Client: The target is the enzyme acylphosphatase, with this sequence: MDTRVHIFVLGKVQGVFFRSSTKDKAKELSLSGWVRNLDDGRVEAVFEGEKEAVDKMVEWCKVGPENAKVTKVEVVAEDPKGDFKGFFLRR

The starting binder is a nanobody: EVQLVESGGGLVQPGGSLTLSCAASGFTIKDDGLAWYRQAPGKKRELVAYIDKDGYTLYMKSVKGRFTISRDNAKNSVYLQMNSLRAEDTAVYYCAAFNTGKPGDYWGQGTLVTVSS

Where does it sit?

Consultant: It lies mainly against the target's strands, at Leu10 to Lys12, Gly41, Arg42 and the stretch beginning at Lys69. All structures and binding effects here are computed, not measured. Numbering is sequential along each chain, without an antibody scheme.

In the binder's CDR2 loop, Tyr50, Tyr56 and Leu58 rest on this surface, and Asp54 forms a salt bridge with target Lys69. CDR3 contributes Phe98, Thr100 and Asp105, which pairs with target Lys72. From the framework, Leu47 touches target Arg42, and Tyr37 hydrogen-bonds to target Glu74.

Client: How does the candidate Y56E/T100I fare?

Consultant: It gives a large predicted loss. Tyr56 lies against target Lys12, while Thr100 packs and hydrogen-bonds along target Val70 and Thr71. With both replaced, the binder has no reliable placement, and the two effects cannot be separated.

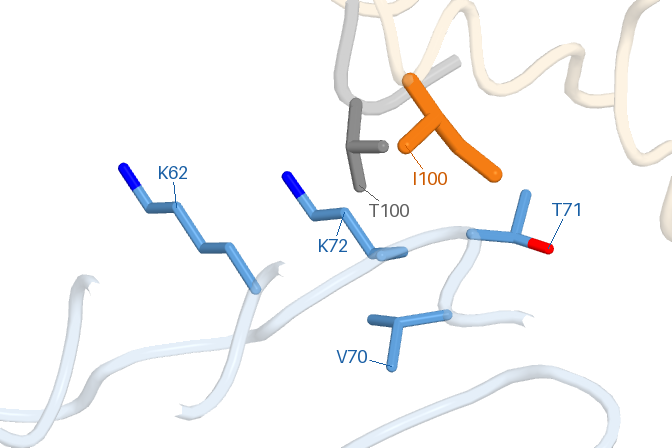
T100I is overlaid on the earlier pose, with the old side chain gray, the new one orange and target Lys62, Val70, Thr71 and Lys72 blue. Dashes in these pictures mark polar contacts in a single prediction; a bond that most other predictions lack is treated as absent in the text.

Client: What about F98L alone?

Consultant: A loss is predicted. The Phe98 ring covers target Leu10, Thr71 and Lys72, and the leucine version finds no convincing pose. Leucine is also hydrophobic, so the ring's size or flat face probably matters.

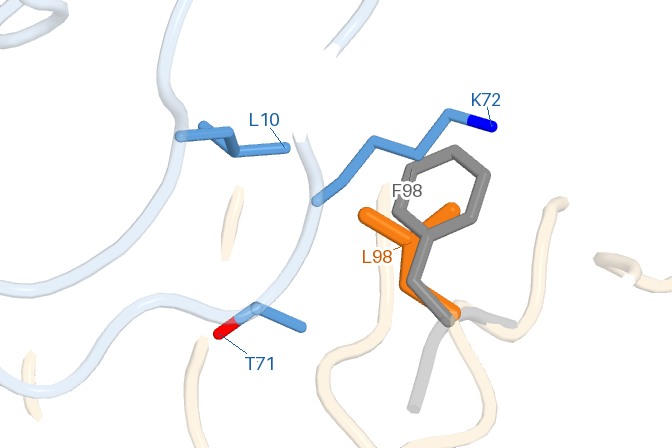
F98L is laid onto the earlier pose beside target Leu10, Thr71 and Lys72.

Client: And N99W/T100M, also in CDR3?

Consultant: The predicted loss is large. Asn99 only grazes target Thr71, whereas Thr100 hydrogen-bonds to the target's backbone. Two bulkier residues may disturb the loop, but there is no dependable pose to show how.

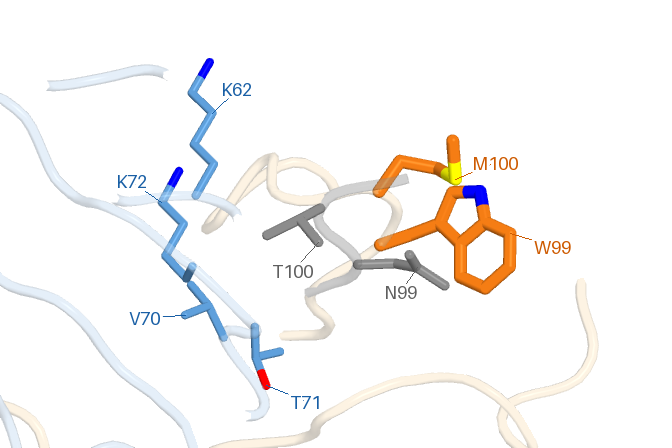
N99W/T100M is superimposed on the earlier pose near target Lys62 and Val70 to Lys72.

Client: What happens in CDR2 with D52E/L58R?

Consultant: That brings a large predicted loss and an uncertain placement. Asp52 has no steady contact, and Leu58 sits on target Gly41. Arginine there could bring unwelcome positive charge near target Arg42, though the glutamate may contribute too.

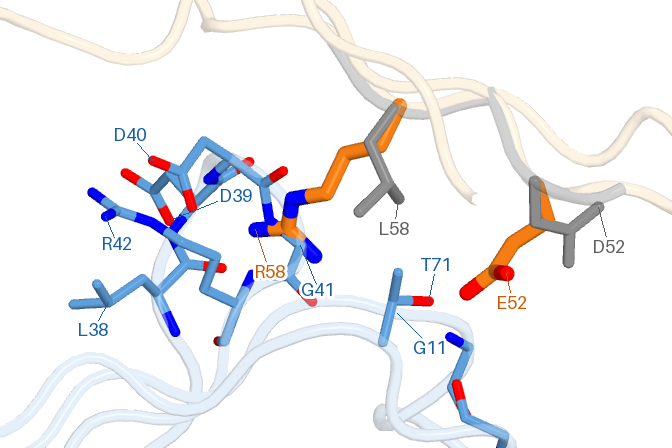
D52E/L58R appears on the earlier pose, with target residues including Lys12, Gly41 and Arg42.

Client: How does K30S/T100M compare?

Consultant: It yields a predicted gain and becomes the current lead. Met100 gives up threonine's hydrogen bonds but extends its packing from target Val70 and Thr71 to Lys62 and Lys72, whose long carbon stems can suit a nonpolar neighbor. Position 30, in CDR1, has no steady contact before or after. Methionine is thus the likelier cause, though it is not isolated, and Trp99 now looks the likelier problem in N99W/T100M.

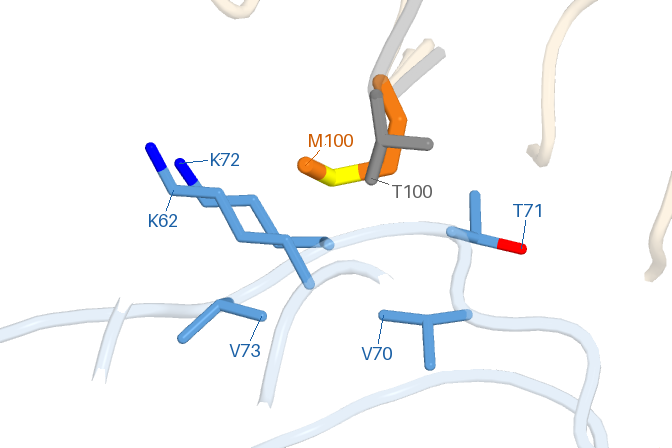
T100M is shown with target Lys62 and Val70 to Val73.

Client: What does adding G104L do?

Consultant: Predicted binding is essentially unchanged. Neither glycine nor leucine at this CDR3 position keeps in touch with the target, and the current lead retains Gly104.

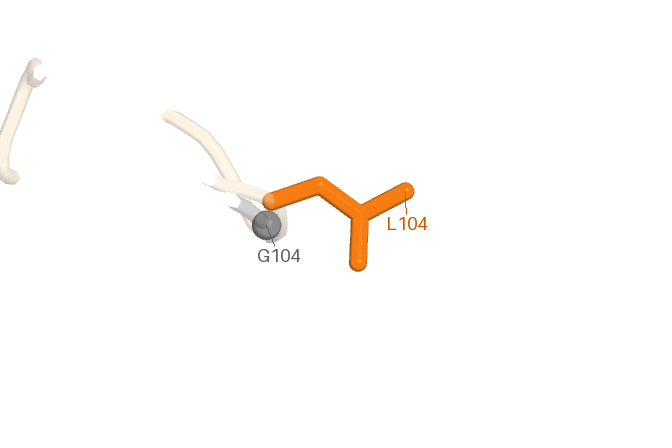
G104L is shown with no target residue close enough to draw.

Client: What about Y56P/L58F?

Consultant: This candidate suffers a large predicted loss, with no trustworthy pose. Proline removes the ring lying on target Lys12 and constrains the backbone, while phenylalanine adds bulk where Leu58 meets target Gly41. Either could spoil the fit.

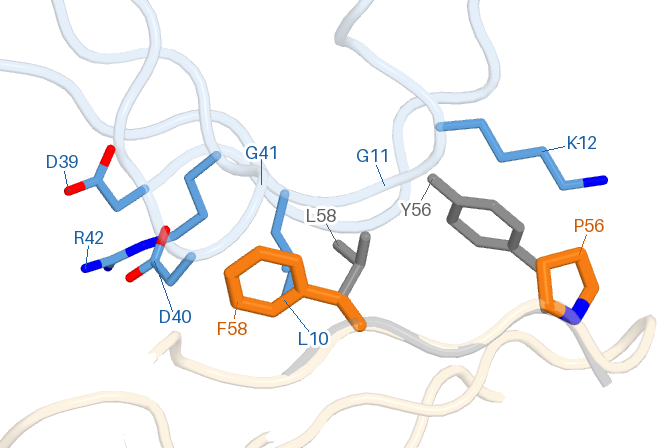
Y56P/L58F is placed on the earlier pose near target Leu10 to Lys12 and Asp39 to Arg42.

Client: And D52E/F98N?

Consultant: A large loss is predicted, and the binder's position is unresolved. In the current lead, Asp52 just brushes target Lys12, while Phe98 rests on target Leu10 and Lys72. Small, polar asparagine seems a poor substitute for that ring, although D52E also features in an earlier loss.

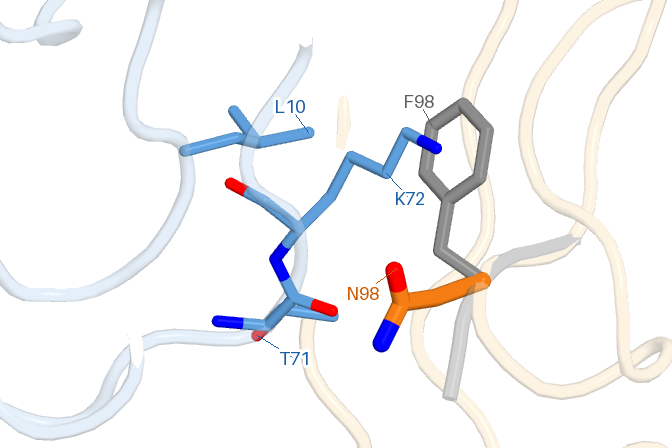
F98N is overlaid on the earlier pose by target Leu10, Thr71 and Lys72.

Client: How does M100V/G104L do?

Consultant: The pair produces a predicted gain, and both mutations enter the current lead. Val100 keeps the packing against target Lys62, Val70 and Thr71, drops Lys72, and restores the backbone-to-backbone hydrogen bond with Thr71. Leu104 still has no steady contact and makes little difference alone, which points to valine. Its branched side chain favors an extended backbone, which may help it pair with the target strand.

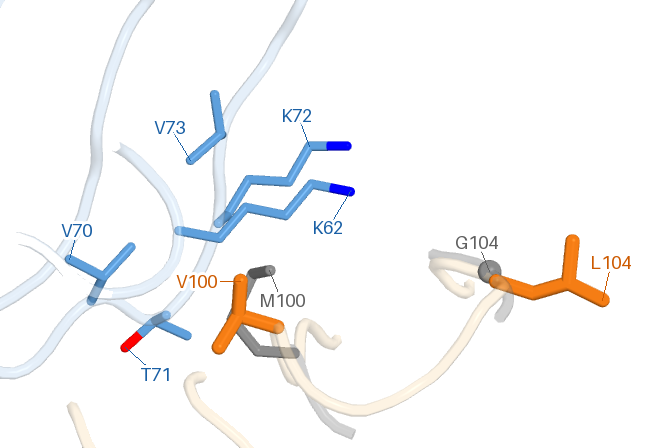
M100V/G104L is shown with target Lys62 and Val70 to Val73.

Client: What is the effect of Y50N/F98L?

Consultant: It amounts to a large predicted loss, and no clear pose emerges. Tyr50 lies over target Leu10, Gly11 and Thr71 and hydrogen-bonds to the last, while Phe98 meets target Leu10 and Lys72. Removing both rings probably leaves target Leu10 poorly covered. F98L alone is already a predicted loss, so the share due to Y50N is unclear.

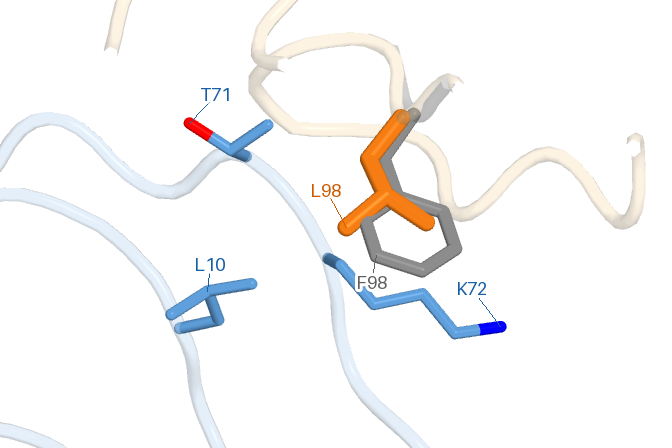
F98L is superimposed on the earlier pose near target Leu10, Thr71 and Lys72.

Client: What comes of Y50F?

Consultant: It is a predicted gain, so the current lead takes on Phe50. The ring still covers target Leu10, Gly11 and Thr71, although the hydrogen bond to Thr71 is gone. Elsewhere, Tyr56 gains contact with target Gly11, and Val100 replaces Asp105 in packing against target Lys72. Perhaps the hydroxyl costs more to bury than its bond repays, or its removal lets neighbors settle closer.

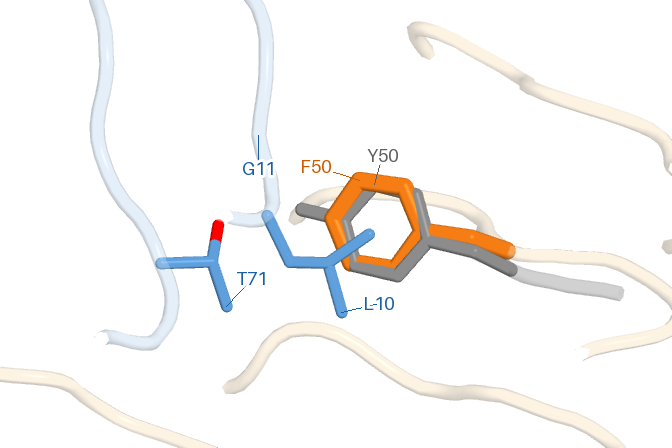
Y50F is shown against target Leu10, Gly11 and Thr71.

Client: What if V100T puts the original threonine back?

Consultant: The prediction is a loss. Thr100 keeps the backbone bond and the contacts with target Val70 and Thr71, but loses target Lys62 and Lys72; binder Asp105 packs against the latter again. Since threonine and valine are similar in shape, this suggests the site prefers a methyl group to a hydroxyl.

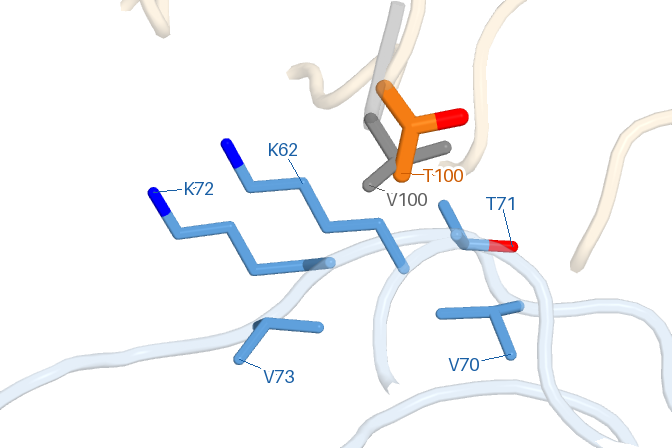
V100T is shown beside target Lys62 and Val70 to Val73.

Client: And Y56D?

Consultant: That mutation causes a large predicted loss. Asp56 still touches target Lys12 and forms a salt bridge with it, as do binder Asp52 and Asp54, while Tyr37 regains its hydrogen bond to target Glu74. However, position 56 loses target Gly11, and Val100 loses target Lys72. Exposed salt bridges compete with water, and clustered carboxylates repel one another, so they probably cannot make up for the ring's packing.

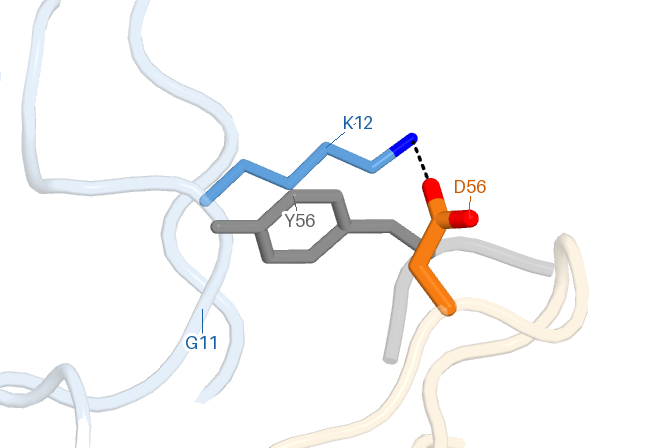
Y56D is shown beside target Gly11 and Lys12.

Client: What about Y56W/F98W?

Consultant: A large predicted loss follows, with no settled pose. Tyr56 fits against target Gly11 and Lys12, and Phe98 against target Leu10 and Lys72. Tryptophan keeps both positions aromatic but may be too big for at least one.

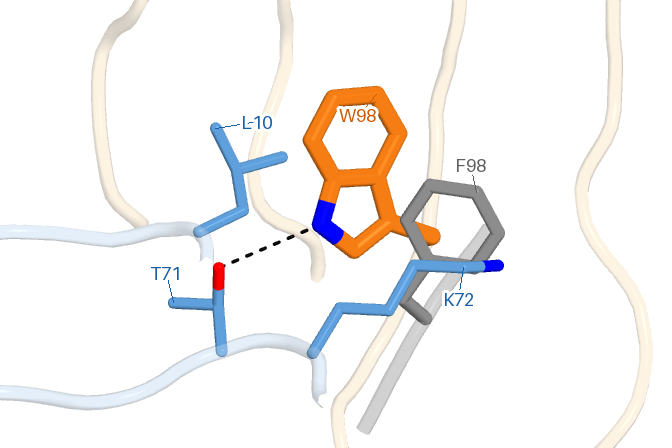
F98W is shown with target Leu10, Thr71 and Lys72.

Client: How does Y56E/N99D turn out?

Consultant: It shows a large predicted loss and cannot be placed reliably. Glutamate replaces the ring over target Gly11 and Lys12, and aspartate adds charge where Asn99 skims target Thr71. The result echoes Y56D, though N99D may share responsibility.

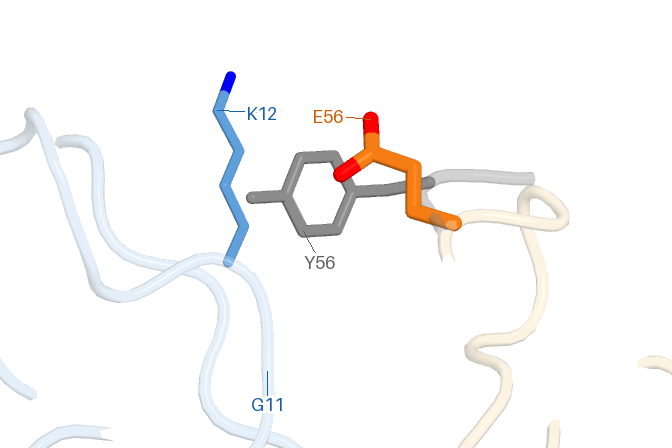
Y56E is shown near target Gly11 and Lys12.

Client: And F50Y/L58N?

Consultant: Here the predicted loss is large, and the pose shifts. Tyr50 recovers its hydrogen bond to target Thr71 but packs only against Leu10 and Gly11, while Asn58 still meets target Gly41. Tyr56 slips off target Gly11, and Val100 off target Lys72. Undoing Y50F plausibly explains part of this, and making position 58 polar may add to it.

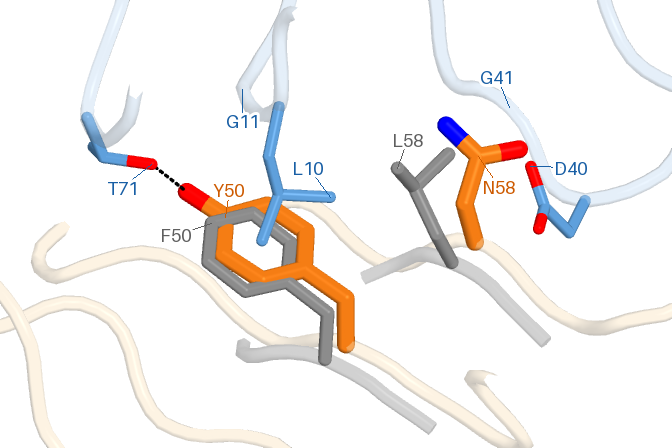
F50Y/L58N is shown with target Leu10, Gly11, Asp40, Gly41 and Thr71.

Client: What does F50Q do?

Consultant: It leads to a large predicted loss, leaving no credible pose. Flexible, polar glutamine presumably cannot reproduce the flat nonpolar face that Phe50 presents to target Leu10, Gly11 and Thr71.

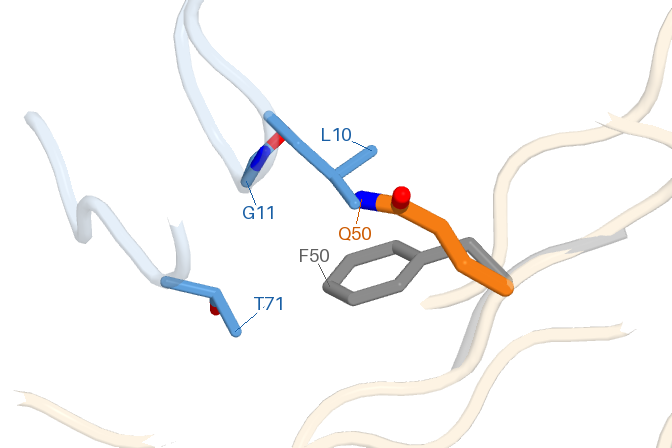
F50Q is laid onto the earlier pose beside target Leu10, Gly11 and Thr71.

Client: Which candidate ranks highest overall?

Consultant: The one carrying K30S/Y50F/T100V/G104L, a large predicted gain over the start. Its sequence is: EVQLVESGGGLVQPGGSLTLSCAASGFTISDDGLAWYRQAPGKKRELVAFIDKDGYTLYMKSVKGRFTISRDNAKNSVYLQMNSLRAEDTAVYYCAAFNVGKPLDYWGQGTLVTVSS

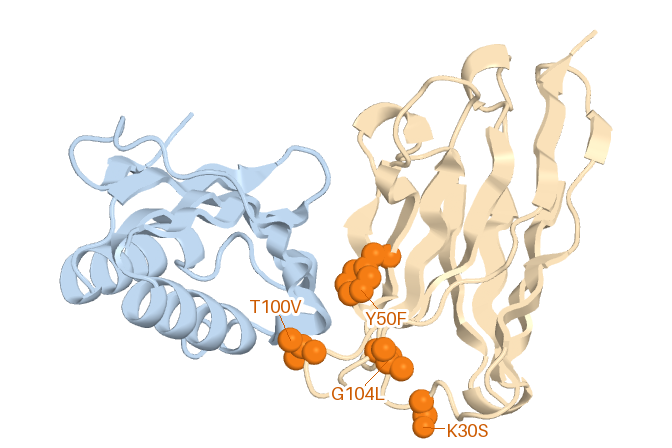
The whole complex shows the target in pale blue and the binder in pale orange, with side chains that differ from the start as orange spheres.

Client: So what does this target want from a binder?

Consultant: The predictions favor close, largely nonpolar packing along its strands. Binder Phe50 covers target Leu10, Gly11 and Thr71; Tyr56 covers target Gly11 and Lys12; and Phe98 covers target Leu10 and Lys72. At position 100 they favor valine, compact and hydrophobic, with its backbone bonded to target Thr71. Around this core, Leu47 and Leu58 meet target Arg42 and Gly41, while Asp54 and Asp105 pair with target Lys69 and Lys72, though none of these binder positions is varied alone.

The predictions argue against trading the rings for smaller or polar side chains, and against a hydroxyl at 50 or 100. Less certainly, since the evidence comes from paired mutations, they discourage enlarging the rings at 56 and 98 or replacing Leu58. Above all, they favor keeping the packing over exchanging it for an extra hydrogen bond or salt bridge.